Biochemist: The target is the bacterial small ribosomal subunit protein uS11: MAEKGKRGTRESAAARRRGKRIVTDGLAHIHSSYNNTIITFTDRQGRTIGWSSAGAAGFKGTRKSTAFAAQTAAEGVTTNMIENHGLKSVDVFVKGPGPGRESSIRAMHAGGLRINSITDVTPIPHNGCRPPKKRRP

The starting minibinder is: SIEEMMEEVEAMQDRVEDKDHELMMFAIEVLEKNESGELSQEEAKRLMMIIERIKGRFKAILDALDEILDELDELLEAQ

A model of the two together, with the target as the first chain:
């Protein structure tokens, strides 16, 4: 296979290196709750190229701890996307009101990604919107 | 053929990536059920620890399959 460019009728070497597929402009999805945050990067077709969560650290019981855990998770996955996929820019989609949404976006930007846009996609029905549940200290 | 073996390995990678995506969706479900009160904070925390461990194992499998593909590609070039 010459330099992994083309192999005639077989799938290209790029499919073999899925964790190394190059995505320079993609989507970032932030799913944020009061207790935890999940960050997902996709290509423009919606195919996931990497994701991270705050894990157990996101459940430490304070807004500061939850925001910090989200920041840490976002830093790690952002570095991975840049180094392994060549990611340079993202459109950001945020769902949920948790404390990790801003810290995740800041971490993406601080890690070197250009933020093209930020869209809040939280479903908000005009009638029957559920009251936010406040966490207790 | 070596090419058929490479296709089999790539199919295995696709299946693992599908499961990794399902794991992400499950992590979101844990987050939502904790927010609604259906899962306690301790239950959700324990599930997230297990999810993180499984995620790490998926990455290790994908890395190993990449190594196999690299070896098969070298064998194909030597033909």
């Amino acid at each position: 296979m010459a330099e992994k460019g083309k192999r005639g009728t077989r799938e290209s070497a790029a499919a073999r290196r899925r964790g190394k597929r190059i995505v320079t402009d993609g989507l970032a999805h932030i799913h944020s709750s009061y207790n935890n945050t999940i960050i997902t990067f996709t290509d423009r077709q919606g195919r996931t190229i990497g994701w991270s969560s705050a894990g157990a650290a996101g459940f430490k019981g304070t807004r500061k701890s939850t925001a910090f855990a989200a920041q840490t998770a976002a830093e790690g996955v952002t570095t991975n996307m840049i180094e392994n996929h060549g990611l340079k820019s993202v459109d950001v989609f945020v769902k949920g009101p948790g404390p990790g949404r801003e810290s995740s976006i800041r971490a993406m930007h601080a890690g070197g990604l250009r933020i093209n846009s930020i869209t809040d996609v939280t479903p908000i029905p005009h009638n029957g919107c559920r009251p936010p549940k406040k966490r207790r200290p | 053929s070596i090419e058929e073996m490479m296709e089999e390995v790539e199919a295995m990678q696709d299946r693992v990536e599908d499961k990794d995506h399902e794991l992400m969706m499950f992590a979101i479900e844990v987050l939502e059920k904790n927010e609604s009160g259906e899962l306690s904070q301790e239950e959700a925390k324990r599930l997230m620890m297990i999810i993180e461990r499984i995620k790490g194992r998926f990455k290790a499998i994908l890395d190993a399959l990449d190594e196999i593909l690299d070896e098969l590609d070298e064998l194909l070039e030597a033909q």

All structures here, and all verdicts on whether binding rises, falls or holds, are computed rather than measured.

The first mutant is D14W+E35V. In the binder's first helix, D14 forms a salt bridge with target R18, and E35 lies against target Y34. What happens?

Structural biologist: Predicted affinity is much lower, and no reliable complex emerges. Both substitutions trade an acid for a hydrophobic side chain, which may suit this basic target poorly, but their effects can't be separated.

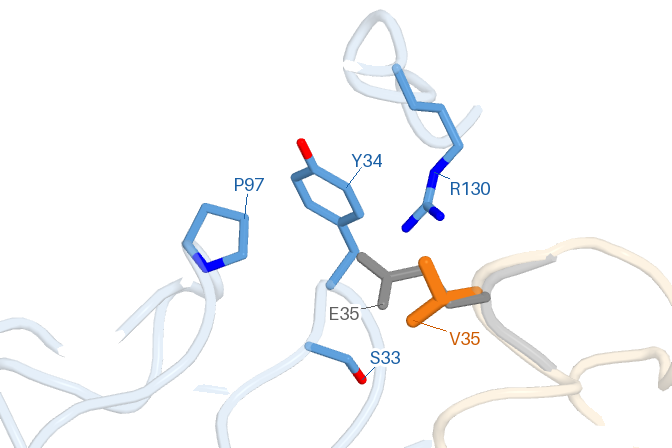
E35V overlaid on the starting pose near target S33, Y34 and P97, with the old side chain gray, the new one orange and target residues blue. The close-ups each come from a single predicted structure, whose polar contacts are dashed; a bond that most other predictions lack is treated as absent in the text.

Biochemist: What about E35L+L69I? E35 touches target Y34, and L69, in the second helix, touches target R16.

Structural biologist: The pair is predicted to be very damaging, again with no dependable pose. Losing E35 is the common thread, though L69I could contribute.

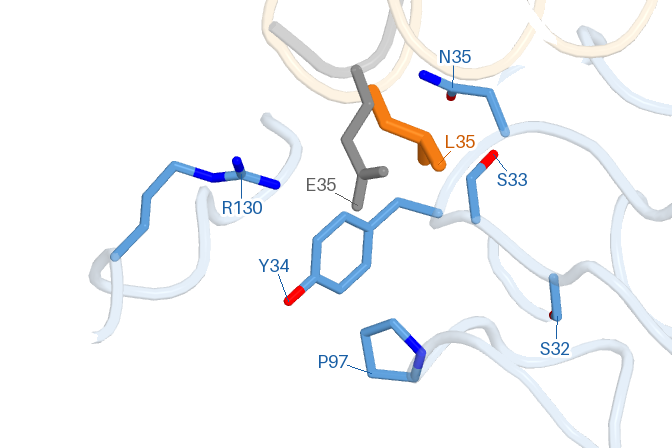
E35L overlaid on the starting pose near target S33, Y34 and N35.

Biochemist: E35Q+Q41N puts an amide at the Y34 contact and shortens binder Q41, which rests on target F59.

Structural biologist: Predicted affinity drops steeply, and the binder can't be placed with confidence. Glutamine keeps glutamate's size, so the charge may matter, unless Q41N is responsible.

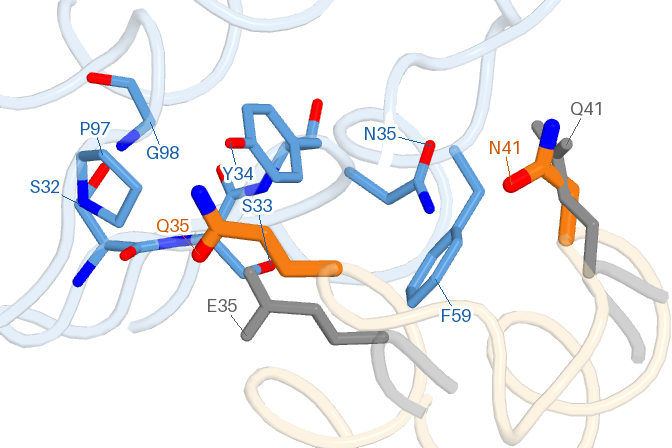
E35Q+Q41N overlaid on the starting pose near target Y34, N35 and F59.

Biochemist: And Q41N alone, at that F59 contact?

Structural biologist: It is predicted to be helpful, and this mutant becomes the incumbent, the best design so far. N41 hydrogen-bonds to N35 in a target loop, and binder E35 gains contact with target S33. The shorter amide seems well placed for a polar partner. This also points to E35Q as the previous mutant's problem.

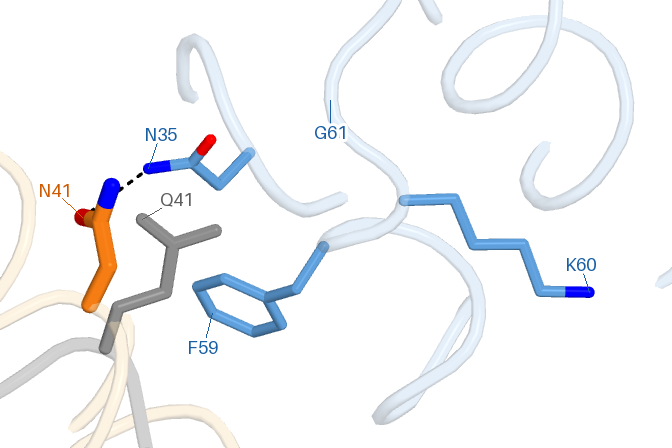
Q41N with target N35 and F59.

Biochemist: Keeping N41, what does M24H do? Binder M24 lies across T40 and W51 on the target's strands.

Structural biologist: It is predicted to be very harmful. H24 keeps both contacts and adds a hydrogen bond to T40, but the binder shifts. Despite gains elsewhere, binder I28 leaves target H31 and I38, and binder H21 loses its hydrogen bond to target T48. A rigid, polar ring probably fits less well than flexible methionine.

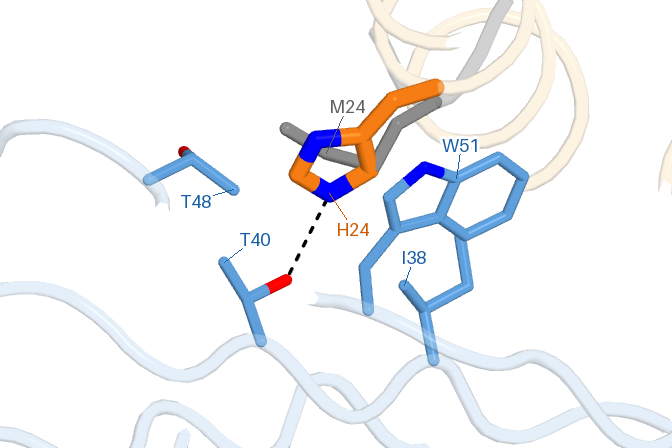
M24H with target I38, T40 and W51.

Biochemist: Next is L23R+E77H. Binder L23 leans on target W51, and E77 touches target M1.

Structural biologist: Predicted affinity is far lower, with no trustworthy pose. Arginine may spoil the hydrophobic cover over W51, and both substitutions make the binder less negative, so either could be to blame.

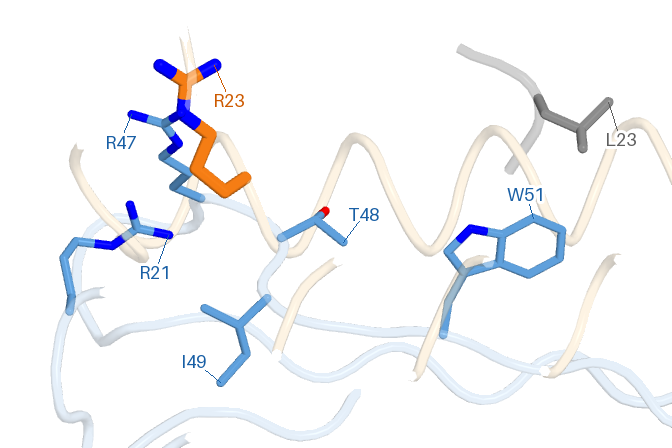
L23R overlaid on the incumbent's pose near target R47, I49 and W51.

Biochemist: How does M49K fare? Binder M49 sits against A56 on a target helix.

Structural biologist: It is predicted to be tolerated, with no real gain, so M49 stays. The pose moves, but K49 still touches A56, presumably because lysine's hydrocarbon stem can stand in for methionine.

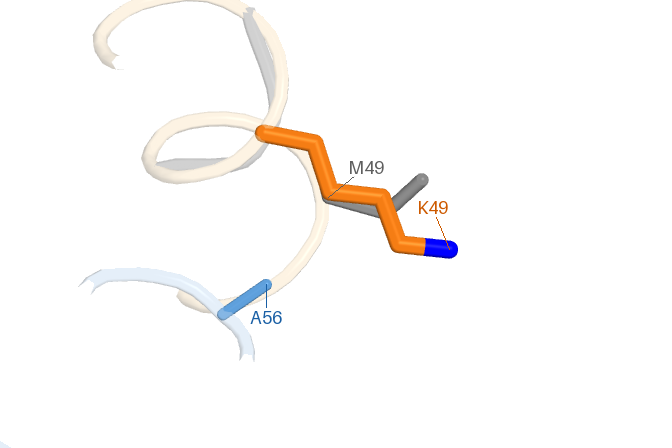
M49K with target A56.

Biochemist: M24F+M49F puts aromatic rings in place of the methionine on target T40 and W51 and the one on target A56.

Structural biologist: Together they are predicted to be highly damaging. F24 additionally reaches target I38, and F49 reaches target F59 and K60. But the binder shifts, and its L31, A44 and K45 lose target S33, F59 and A56, respectively. One or both rings may be too bulky to let the helices settle.

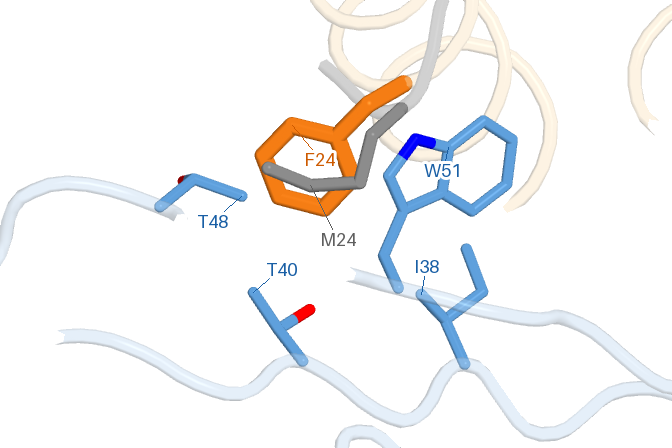
M24F with target I38, T40 and W51.

Biochemist: What about M24Q, a flexible side chain of similar length at the T40 and W51 contact?

Structural biologist: Predicted affinity falls sharply. Q24 hydrogen-bonds to target T40 and T48 and still touches W51, but the pose changes and binder H21 loses its bond to T48. As with histidine, new hydrogen bonds apparently don't replace methionine's nonpolar fit.

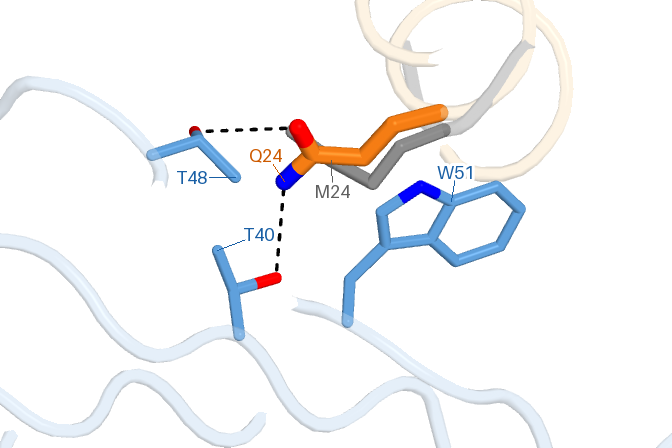
M24Q with target T40, T48 and W51.

Biochemist: Now K55H+G56A, in the second helix. Binder K55 lies on target W51 and hydrogen-bonds to its backbone, while G56 has no lasting target contact.

Structural biologist: This pair is predicted to be advantageous and joins N41 in the new incumbent. H55 lies against W51 without the backbone bond, and binder A56 makes no lasting contact. The histidine ring may suit tryptophan, and alanine generally stabilizes a helix relative to glycine, but neither can be credited alone.

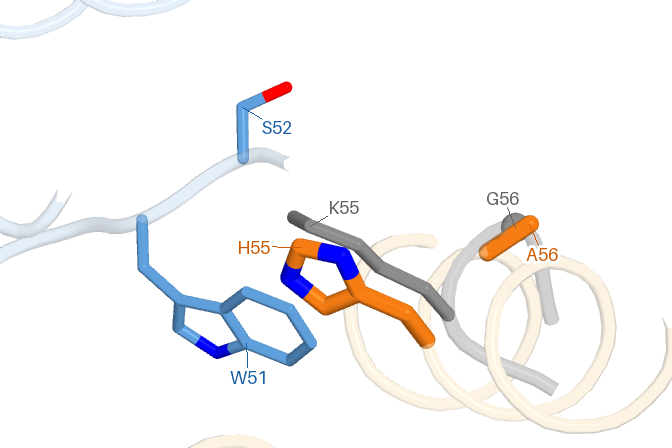
K55H+G56A with target W51 and S52.

Biochemist: From there, L31Y+E32D? Binder L31 nestles among target H31, S33, N36, T37 and I38, and E32 now forms a salt bridge with target K95.

Structural biologist: Predicted affinity is much lower. D32 keeps the bridge, and Y31 hydrogen-bonds to the backbone of target S32, but loses N36, T37 and I38. The binder shifts, and its N34 parts from target N35. Tyrosine may be too large here, though the shorter acid could also pull the helix out of place.

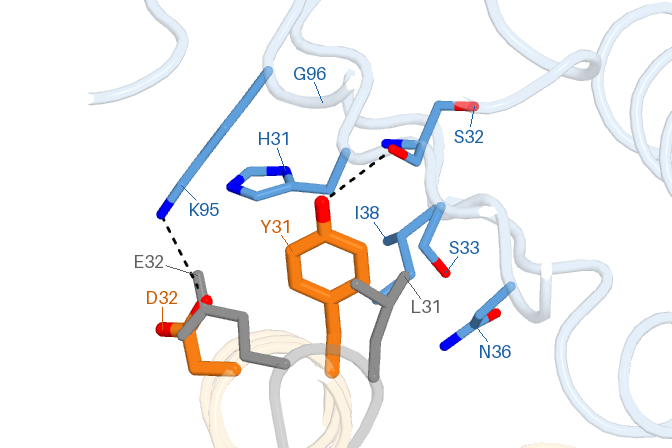
L31Y+E32D with target H31, S32, I38 and K95.

Biochemist: Then I28Y+N34M. Binder I28 contacts target H31 and I38, and N34 hydrogen-bonds to target N35.

Structural biologist: That is predicted to be strongly harmful. Y28 keeps its neighbors and adds a hydrogen bond to target T40, while M34 gives up N35 to touch target F59. Binder L31, K45 and M48 each lose a contact. Crowding at 28 or the missing bond at 34 could explain it.

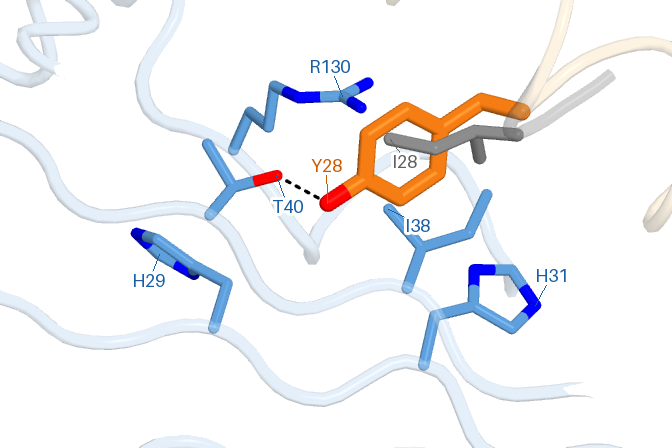
I28Y with target H31, I38 and T40.

Biochemist: And D20E+I51F? Binder D20 touches and hydrogen-bonds to target W51, which binder I51 only grazes.

Structural biologist: Predicted affinity is far lower. E20 still hydrogen-bonds to W51, and F51 finds no stable partner on the target. The contacts don't explain so large a loss.

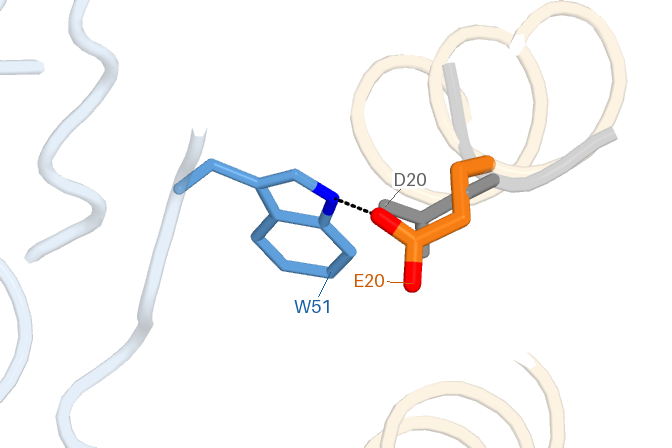
D20E with target W51.

Biochemist: What does K45R do, where the binder's lysine lies along target A56 and F59?

Structural biologist: It is predicted to be harmless but no improvement, so the incumbent keeps K45. Arginine makes the same contacts, probably because it offers a similar long stem and the same charge.

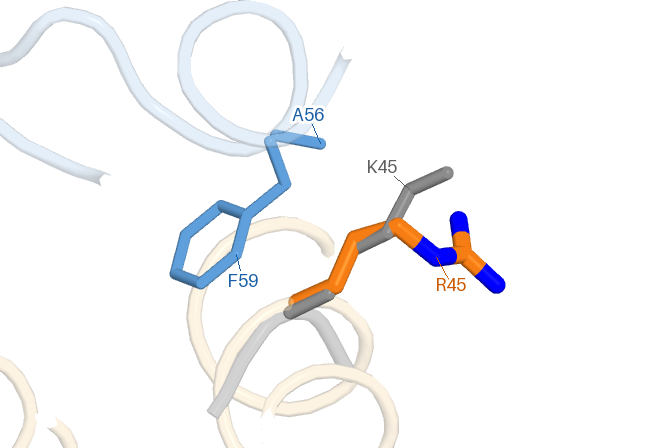
K45R with target A56 and F59.

Biochemist: Consider M24A+A27E. Both binder residues touch target W51, and M24 also covers T40.

Structural biologist: The prediction is severely damaging, with no credible complex. Alanine probably leaves a gap, and glutamate brings a charge into a close nonpolar contact. Either might be enough.

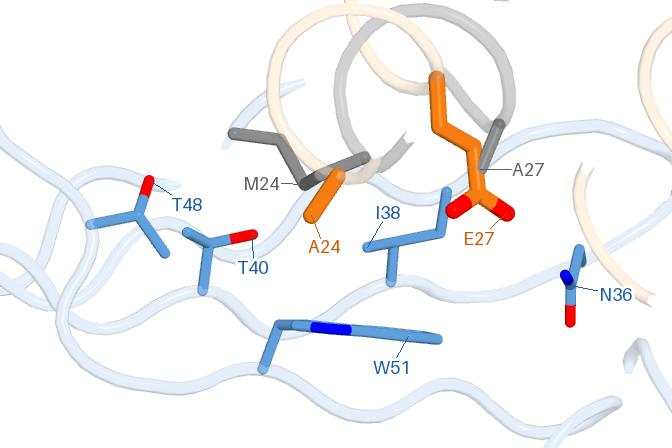
M24A+A27E with target I38, T40 and W51.

Biochemist: How about E35M+Q79F? Binder E35 now touches target S33, and the terminal Q79 has no regular partner.

Structural biologist: Predicted affinity is greatly reduced. M35 still meets S33 and F79 makes no lasting contact, but the pose shifts, taking binder A44 and K45 off the target helix bearing F59. Losing the charge at 35 is again a suspect, though E35 shows no salt bridge and Q79F may contribute.

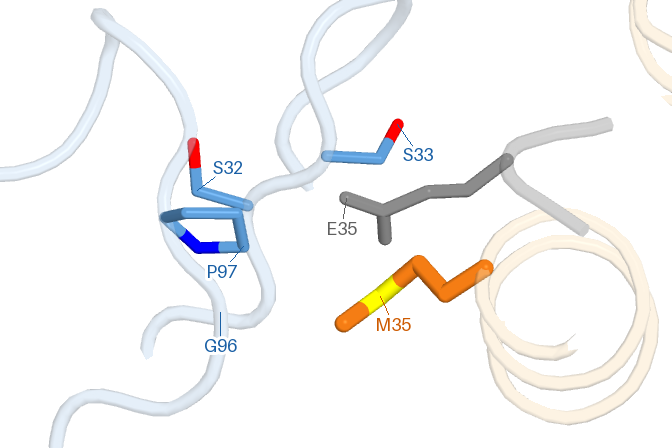
E35M with target S32, S33 and P97.

Biochemist: And Q13M+L31F? Binder Q13 just brushes target R18, while L31 sits among target H31, S33, N36, T37 and I38.

Structural biologist: The pair is predicted to be harmful, though less so than the mutant containing L31Y. M13 still only brushes R18, and F31 gains target S32 but loses T37. Leucine may fit better than either ring, but neither ring appears without a second substitution.

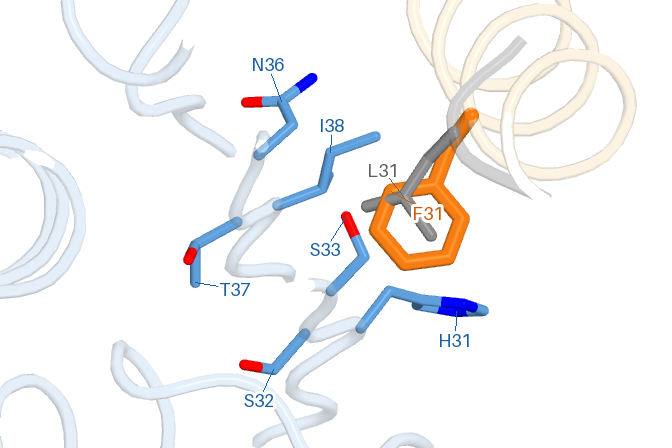
L31F with target H31, S32, T37 and I38.

Biochemist: What of M24Q+L76Q? Binder M24 covers target T40 and W51, and L76 has no persistent target contact.

Structural biologist: Predicted affinity is lower. Q24 hydrogen-bonds to T40 and touches W51, Q76 stays uninvolved, and binder H21 again loses target T48. The drop is milder than for M24Q alone, but the incumbent differs too, so L76Q can't be called a rescue.

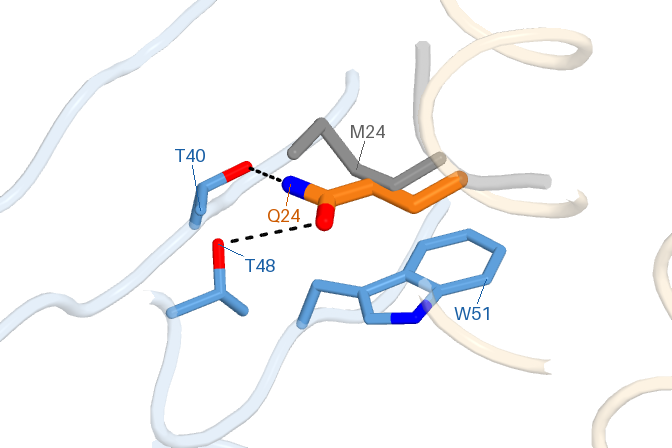
M24Q with target T40, T48 and W51.

Biochemist: Which design is best overall?

Structural biologist: The one carrying Q41N+K55H+G56A. Its interface is confidently modelled, and its predicted affinity is much higher than the starting design's.

Its sequence is: SIEEMMEEVEAMQDRVEDKDHELMMFAIEVLEKNESGELSNEEAKRLMMIIERIHARFKAILDALDEILDELDELLEAQ

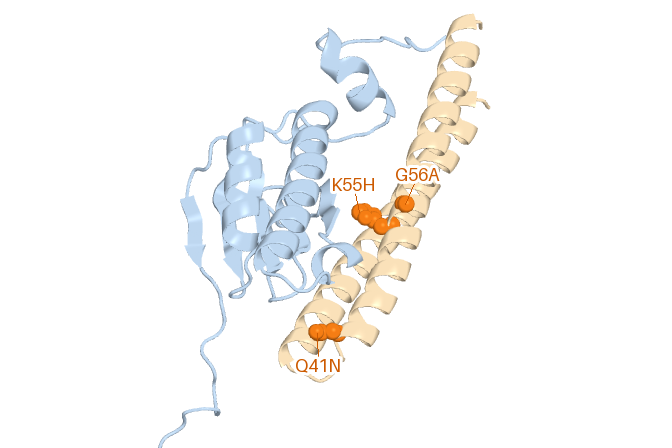
The final complex, with the target pale blue, the binder pale orange and the side chains that differ from the start as orange spheres.

Biochemist: So what does this target want from a binder?

Structural biologist: The predictions favor a close, largely nonpolar fit over the target's strands. Binder L23, M24 and A27 cover target W51, while I28 and L31 meet target H31 and I38. Methionine is preferred at 24, and H55 beside W51 does well when paired with a helix-favoring alanine at 56.

Around that core they favor polar partners: binder D20 for target W51, H21 for T48, E32 for K95, and N34 and N41 for N35. Glutamate at 35 looks worth keeping, although every replacement comes with another substitution. Facing target A56 and F59, long, flexible side chains serve, with lysine or arginine at binder position 45 and methionine or lysine at 49.

They argue against polar side chains at 24 and, less certainly, against charges at 23 or 27 and aromatic rings at 24, 28 or 31. An extra hydrogen bond or contact tends not to pay when it comes with the loss of established ones elsewhere.